Nanobody variants against a bacterial DUF2442 domain-containing protein

Target sequence: MPRVVKVEPRADYCLYAKFSDGVEGEVDLSQRLFGPVFEPLREVSLFNQASIDEYGVICWPNGADLAPDALHAQLLAAVSVQR

Starting nanobody (VHH) sequence: DVQLVESGGGLVQAGGSLRLSCAASGFTFSSYGMYWGRQAPGKGREWVSGITRYGNKSAYASSVKGRFTISRDNAKNTLYLQMNNLKPEDTALYYCARVDSLFSPNGGQQYWGQGTQVTVSS

Predicted complex (target, then binder):
Amino acid sequence: MPRVVKVEPRADYCLYAKFSDGVEGEVDLSQRLFGPVFEPLREVSLFNQASIDEYGVICWPNGADLAPDALHAQLLAAVSVQR
Amino acid sequence: DVQLVESGGGLVQAGGSLRLSCAASGFTFSSYGMYWGRQAPGKGREWVSGITRYGNKSAYASSVKGRFTISRDNAKNTLYLQMNNLKPEDTALYYCARVDSLFSPNGGQQYWGQGTQVTVSS
């Protein structure tokens, strides 16, 4: 499974992510910050604490994370559909 | 099947302490972040505190920061909430929940326990 090697919080609840295999892109989370675990990330100071854990998973201190295999597949599938 | 069972609630005087436990089964506990939420009478659900899968980072709602401590024991598949200096406004049904990853196949489906009641008398 490819690991996330770089994450950068961006404006408007966007994240830049790069995987170990070179797959990279920006994901817009602004329409996904619902429910008890993701709504707290609307606090920008918490959102900006996105980091990468020792398994290559993007995570936040409150326990929220992004599924790396699913995110990678989405970015890769978006490229494949364009081709 | 995912099961989360909370315990440790009860009636306590203001200024008192309680320790909540959440026993997890039906999934690999150490692979998931966890959080505590609460629901007070006549109010919606409020996120209280969350913790990463390894227990190395945690976050708290401002209303409980400095008074509550979240922790986990991955060997025992158990999540904890130590609640100190309790106030009447902490009265609520407390529940634990598994953090499903955003973009997972379940699309952010939430798995909650049934909760344990905490009542703080003034």

The site on the target combines a largely hydrophobic surface, including Leu29, Pro36, Val37, Phe38 and Leu66, with a more polar region around Asp53 and the loop from Pro61 to Asp65. The starting nanobody places CDR3 mainly against the former and CDR2 against the latter. Residues are numbered sequentially along each chain, without an antibody numbering scheme. All structures and binding effects described here are computational predictions, and none comes from experiment. Each variant is built on and compared with the current lead, initially the starting design.

The first variant, S101R, replaces a CDR3 serine that hydrogen-bonds to target Asp65 and lies against Leu66 and Ala67. Predicted affinity falls, and the starting design is kept. The variant cannot be placed reliably on the target, possibly because arginine is too long for the space that serine occupies.

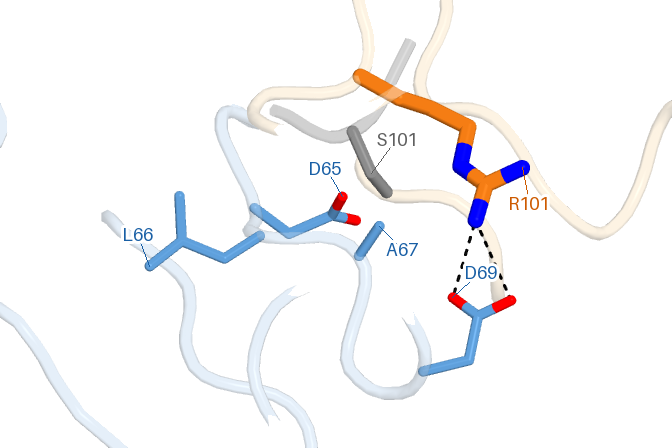
S101R near target Asp65, Leu66, Ala67 and Asp69, with the old side chain in gray, the new one in orange and target residues in blue. Dashes in these pictures mark polar contacts in a single prediction; the text follows the consensus of the predictions, so the two can differ.

N56S/V99N changes binder Asn56, which has no stable contact, and Val99, which rests on target Val37. This variant is expected to be a stronger binder and becomes the current lead. Ser56 hydrogen-bonds to target Asp53, while Asn99 stays against Val37. The nanobody also shifts: its Thr52 moves from target Pro61 to Gly63 and Asp65, and its Arg53 loses a salt bridge to target Asp53 but gains a backbone hydrogen bond to Asp65. The new polar contacts may explain the gain, though neither mutation is tested alone.

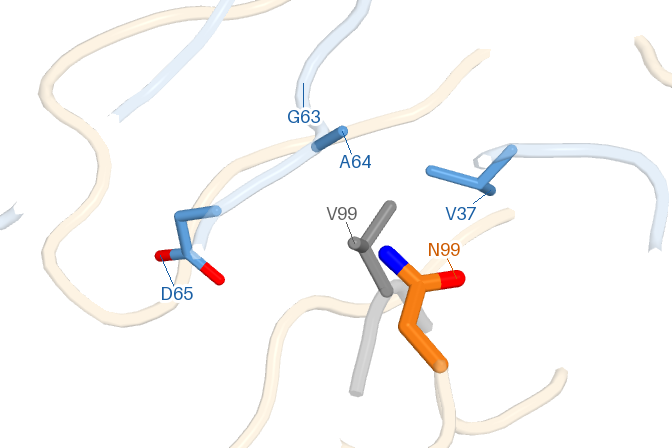
V99N with target Val37, Gly63, Ala64 and Asp65.

I51N alters a CDR2 residue that now only grazes target Gly63. Predicted binding is essentially unchanged, and the mutation is not kept. Asparagine makes the same marginal contact, which suggests that neither side chain contributes much directly.

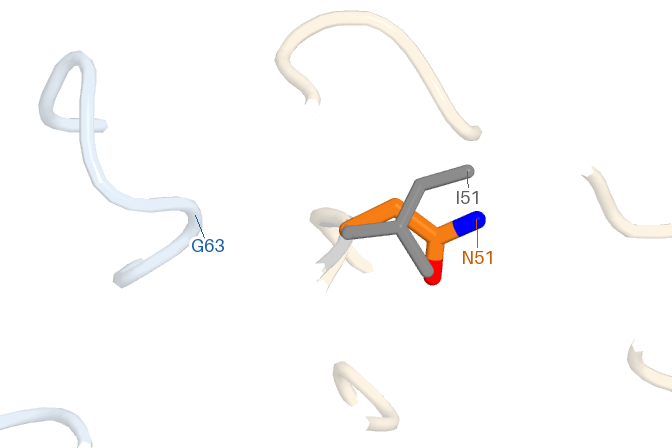
I51N beside target Gly63.

In R53Y/F103V, the arginine being replaced forms a salt bridge with target Asp65 and touches Ala67. The phenylalanine sits among target Val27, Leu29, Leu66, Ala70, Leu71 and Gln74. Predicted affinity falls sharply, so the current lead stands. No dependable model of the complex emerges. Losing a charge pair and shrinking a hydrophobic side chain could both contribute.

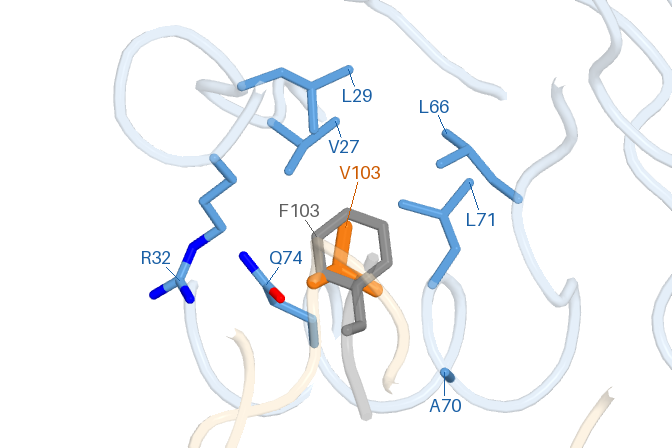
F103V among target Val27, Leu29, Arg32, Leu66, Ala70, Leu71 and Gln74.

T52M/G107W enlarges binder Thr52, which lies against target Gly63 and Asp65, and binder Gly107, which has no consistent partner. The pair is expected to reduce affinity and is set aside. Met52 reaches target Cys59, Trp60 and Pro61, and Trp107 meets target Phe34. Other contacts also form, but binder Arg53 loses its backbone hydrogen bond to target Asp65 and its packing against Asp65 and Ala67. The additions apparently do not make up for that disturbance.

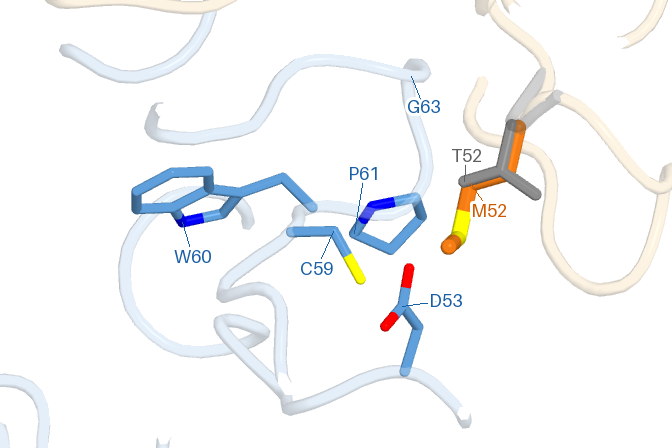
T52M with target Asp53, Cys59, Trp60, Pro61 and Gly63, with the old binder overlaid on the new pose.

D100G/Q110D removes an acidic side chain that lightly brushes target Phe38 and introduces one at a CDR3 position with no lasting contact. Predicted binding is stronger, and both mutations are carried forward. Gly100 remains at the fringe of target Phe38, and Asp110 only skims target Gly35 and Pro36. These faint contacts do not explain the improvement.

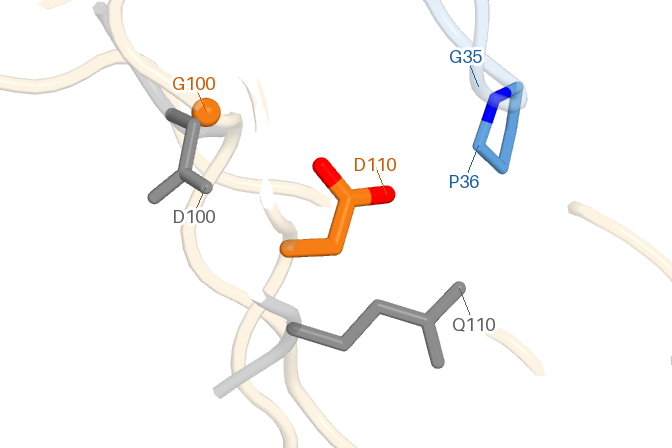
D100G/Q110D with target Gly35 and Pro36.

R53F changes only the binder arginine that pairs with target Asp65 and rests on Ala67. The variant is expected to be a weaker binder and is not retained. Phe53 keeps the backbone hydrogen bond and spreads over target Val57, Asp65, Leu66 and Ala67, but it cannot form the salt bridge. A positive charge facing the target's carboxylate thus appears to be worth more than broader aromatic packing.

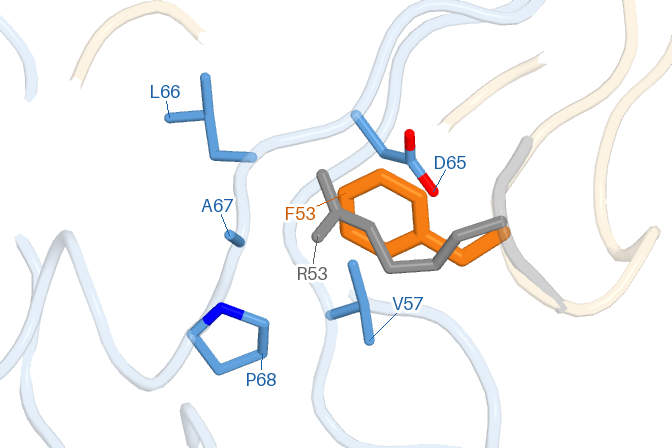
R53F with target Val57, Asp65, Leu66, Ala67 and Pro68.

N99V/G100H restores valine where the binder's asparagine contacts target Val37, and puts histidine in place of the glycine at the edge of target Phe38. Predicted affinity rises, making this the current lead. Val99 contacts target Val37 and Phe38, while His100 lies against target Phe34 and Phe38. An aliphatic side chain and a flat ring plausibly suit this nonpolar patch, although their separate contributions are unknown.

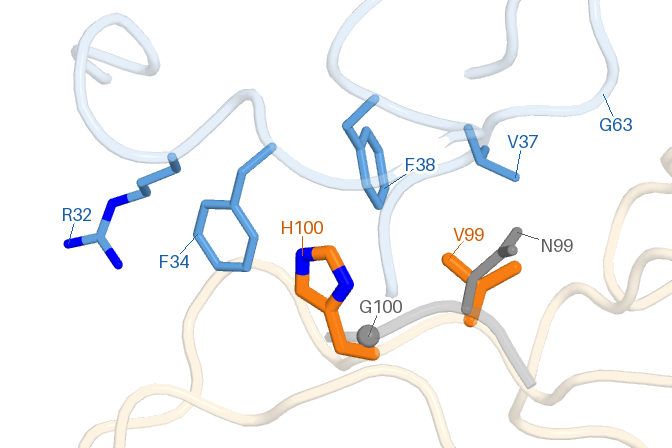
N99V/G100H with target Arg32, Phe34, Val37, Phe38 and Gly63.

A59F/G108V replaces two small binder residues: Ala59, which sits against target Asn62, and Gly108, which just reaches target Phe34. Predicted binding is much weaker, and neither mutation is kept. The bound arrangement is too uncertain to interpret. Phenylalanine might crowd the target loop, or valine might restrict a CDR3 conformation that glycine allows.

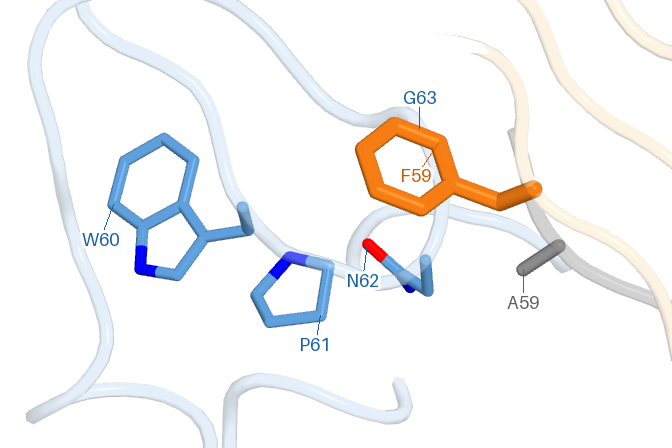
A59F beside target Trp60, Pro61, Asn62 and Gly63.

R53Y/F103I exchanges the arginine paired with target Asp65 and the phenylalanine now contacting target Leu29, Ala70, Leu71 and Gln74. The combination is expected to reduce affinity, leaving the current lead in place. Tyr53 packs broadly and hydrogen-bonds to the backbone of target Ala67, while Ile103 contacts target Val27, Leu66, Ala70 and Leu71. As with R53F, the missing salt bridge is a likely cost, and the smaller side chain at 103 may add to it.

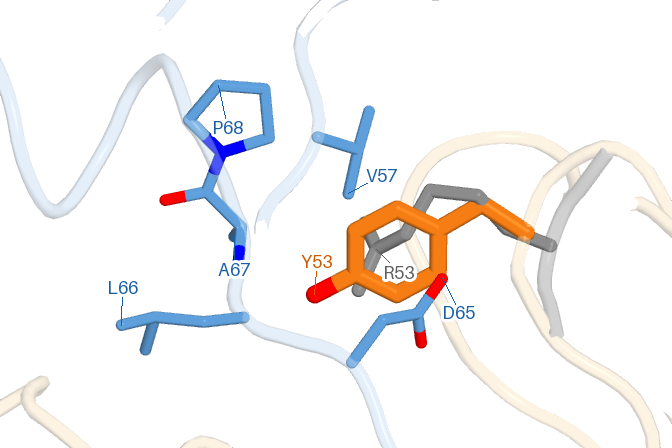
R53Y with target Val57, Asp65, Leu66, Ala67 and Pro68.

I51Y puts an aromatic ring at the CDR2 position that scarcely meets target Gly63. Predicted affinity falls steeply, and isoleucine stays. Tyr51 has no stable target contact, and binder Leu102 loses its contact with target Leu29. These small changes do not account for so large an effect. Since asparagine is tolerated here, tyrosine's bulk may disturb the nanobody's own packing.

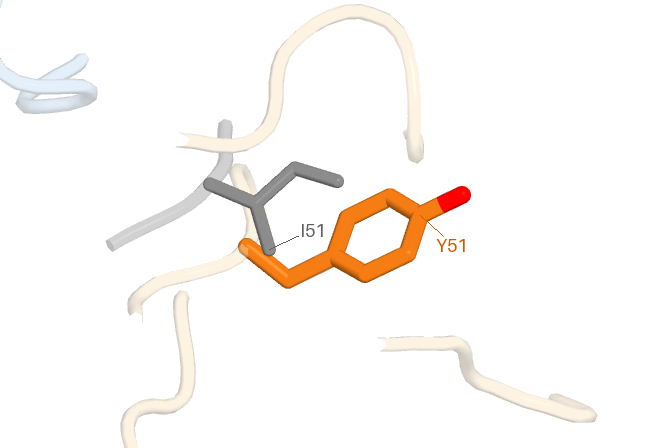
I51Y, with no target residue near enough to be drawn.

G50K/R53W alters binder Gly50, which has no regular contact with the target, together with the arginine that pairs with target Asp65. This variant is expected to be a far weaker binder and is dropped. Its position on the target cannot be assigned reliably. Tryptophan cannot supply the salt bridge, and lysine may not fit where there was no side chain before.

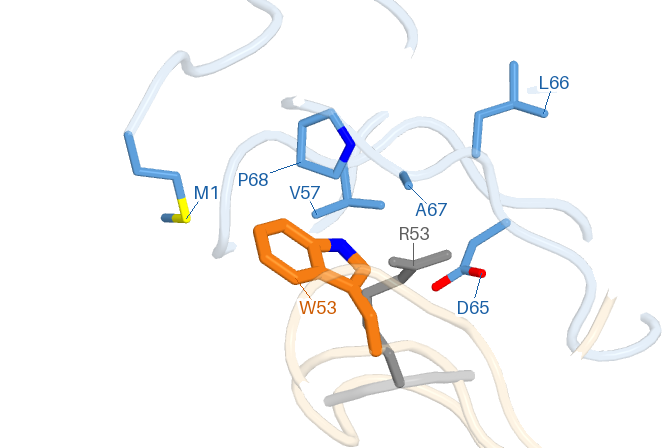
R53W with target Met1, Val57, Asp65, Leu66, Ala67 and Pro68.

R53K/S58R substitutes lysine for the arginine facing target Asp65, and arginine for a serine in glancing contact with target Pro61. Predicted binding is weaker, so the current lead is unchanged. Lys53 retains the salt bridge and hydrogen bonding to target Asp65, and Arg58 remains peripheral, so the contacts offer no clear cause. Arginine's shape may matter at 53 as well as its charge, or the cost may come from position 58.

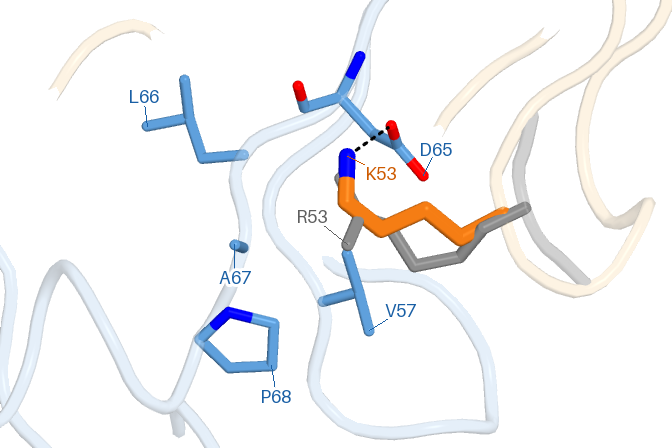
R53K with target Val57, Asp65, Leu66, Ala67 and Pro68.

L102V shortens a CDR3 side chain lying among target Leu29, Arg32, Phe38 and Leu66. The mutation is expected to enhance affinity and joins the current lead. Val102 no longer reaches target Leu29 but keeps the other contacts, including a backbone hydrogen bond to Arg32. It gains no new partner that would explain the result, though a compact, beta-branched residue may fit more easily or steady the loop.

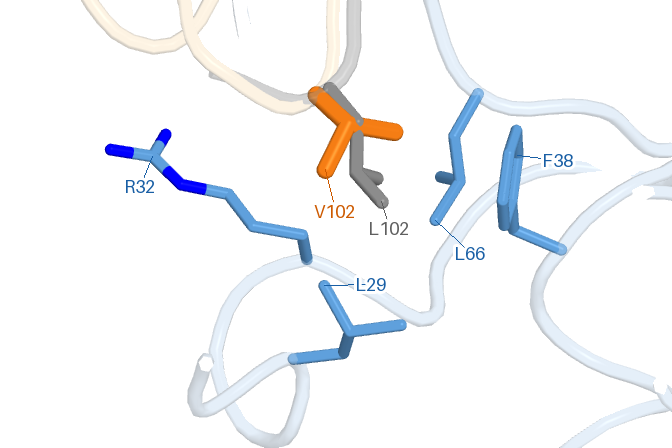
L102V among target Leu29, Arg32, Phe38 and Leu66.

Y54S/K57P replaces binder Tyr54, which contacts target Met1, Tyr55 and Val57, and binder Lys57, which lies against target Cys59. Predicted affinity falls by a large margin, and the pair is discarded. Ser54 hydrogen-bonds to target Asp53 but no longer reaches Met1 or Val57, while Pro57 touches target Cys59 and Pro61. Binder Ser56 loses its hold on Asp53. Lost aromatic packing and a backbone constrained by proline are both plausible causes.

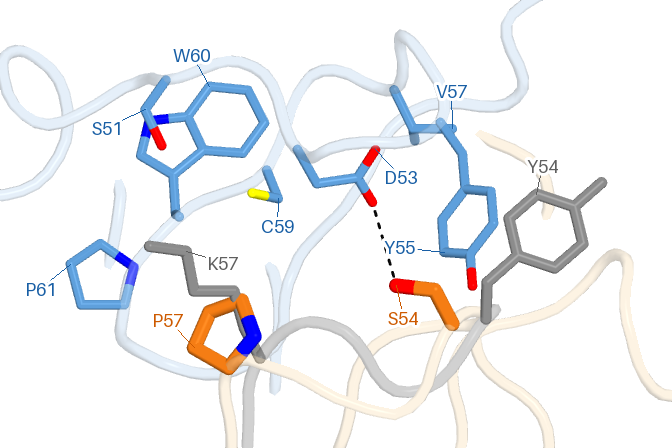
Y54S/K57P with target Ser51, Asp53, Tyr55, Val57, Cys59, Trp60 and Pro61.

S56G removes the binder side chain that hydrogen-bonds to target Asp53 and rests against Tyr55. Weaker binding is predicted, and serine is retained. Gly56 makes only faint contact with target Asp53, Glu54 and Tyr55. This single mutation supports a role for the serine hydroxyl, although glycine's flexibility could also contribute.

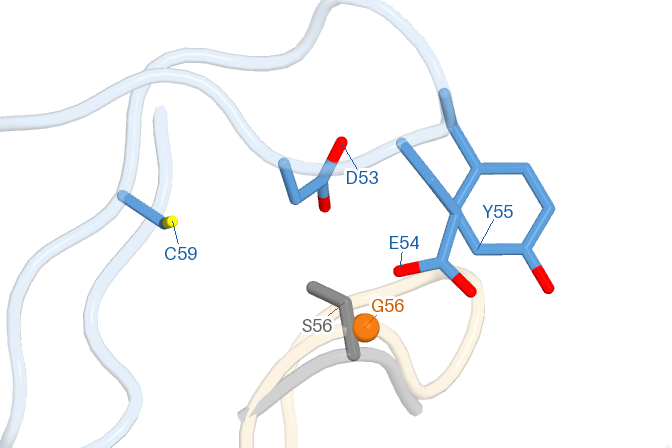
S56G near target Asp53, Glu54, Tyr55 and Cys59.

K57F swaps the lysine lying against target Cys59 for an aromatic residue. Predicted affinity holds about level, and the current lead stays. Phe57 contacts target Cys59 and Pro61, and binder Thr52 also reaches Cys59. Extra packing here seems to bring little net benefit.

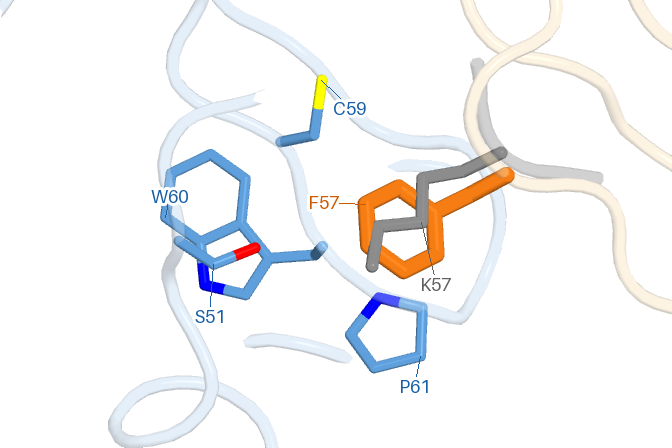
K57F with target Ser51, Cys59, Trp60 and Pro61.

The best design overall is the lead established by L102V. It differs from the start by N56S/D100H/L102V/Q110D, with position 99 back at valine. It is expected to be a much stronger binder than the starting design, and its interface is modelled with confidence.

Final nanobody sequence: DVQLVESGGGLVQAGGSLRLSCAASGFTFSSYGMYWGRQAPGKGREWVSGITRYGSKSAYASSVKGRFTISRDNAKNTLYLQMNNLKPEDTALYYCARVHSVFSPNGGQDYWGQGTQVTVSS

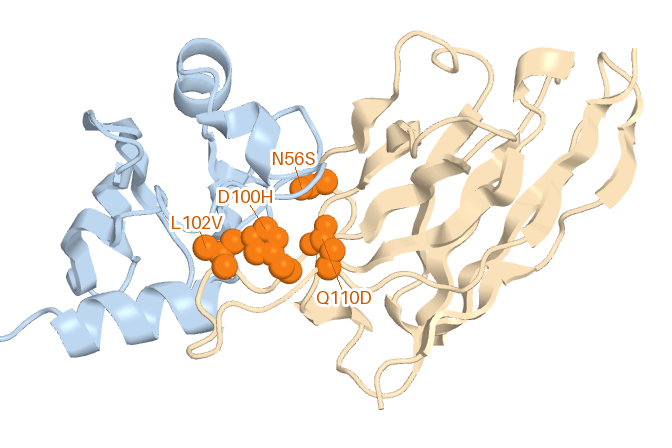
The whole final complex, with the target in pale blue, the binder in pale orange and the side chains that differ from the start as orange spheres.

For this target, the predictions favor a CDR2 that complements the acidic residues of the site. Arginine is preferred at binder position 53, where it forms a salt bridge and hydrogen bonds with target Asp65, and serine at 56, where it hydrogen-bonds to target Asp53. Nearby, binder Thr52 fits against target Gly63 and Asp65, and the ring of binder Tyr54 covers target Met1, Tyr55 and Val57, though neither position is varied alone. Binder position 57 accepts lysine or phenylalanine.

On the hydrophobic surface, the predictions favor closely fitting aliphatic and ring side chains. Binder Val99 and His100 cover target Phe34, Val37 and Phe38, valine is preferred to leucine at binder position 102, and binder Phe103 lies against target Leu66 and the helix bearing Ala70, Leu71 and Gln74. Hydrogen bonds involving backbone atoms tie binder His100, Val102 and Gly107 to target Arg32, while binder Tyr35 and Trp47 rest on target Pro36. The predictions argue against replacing the binder's Arg53, removing its Ser56 side chain, or introducing arginine at 101 or tyrosine at 51. With less certainty, because the mutations come in pairs, they also disfavor added bulk at binder positions 50, 52, 59, 107 and 108, proline at 57, and loss of the aromatic rings at 54 and 103.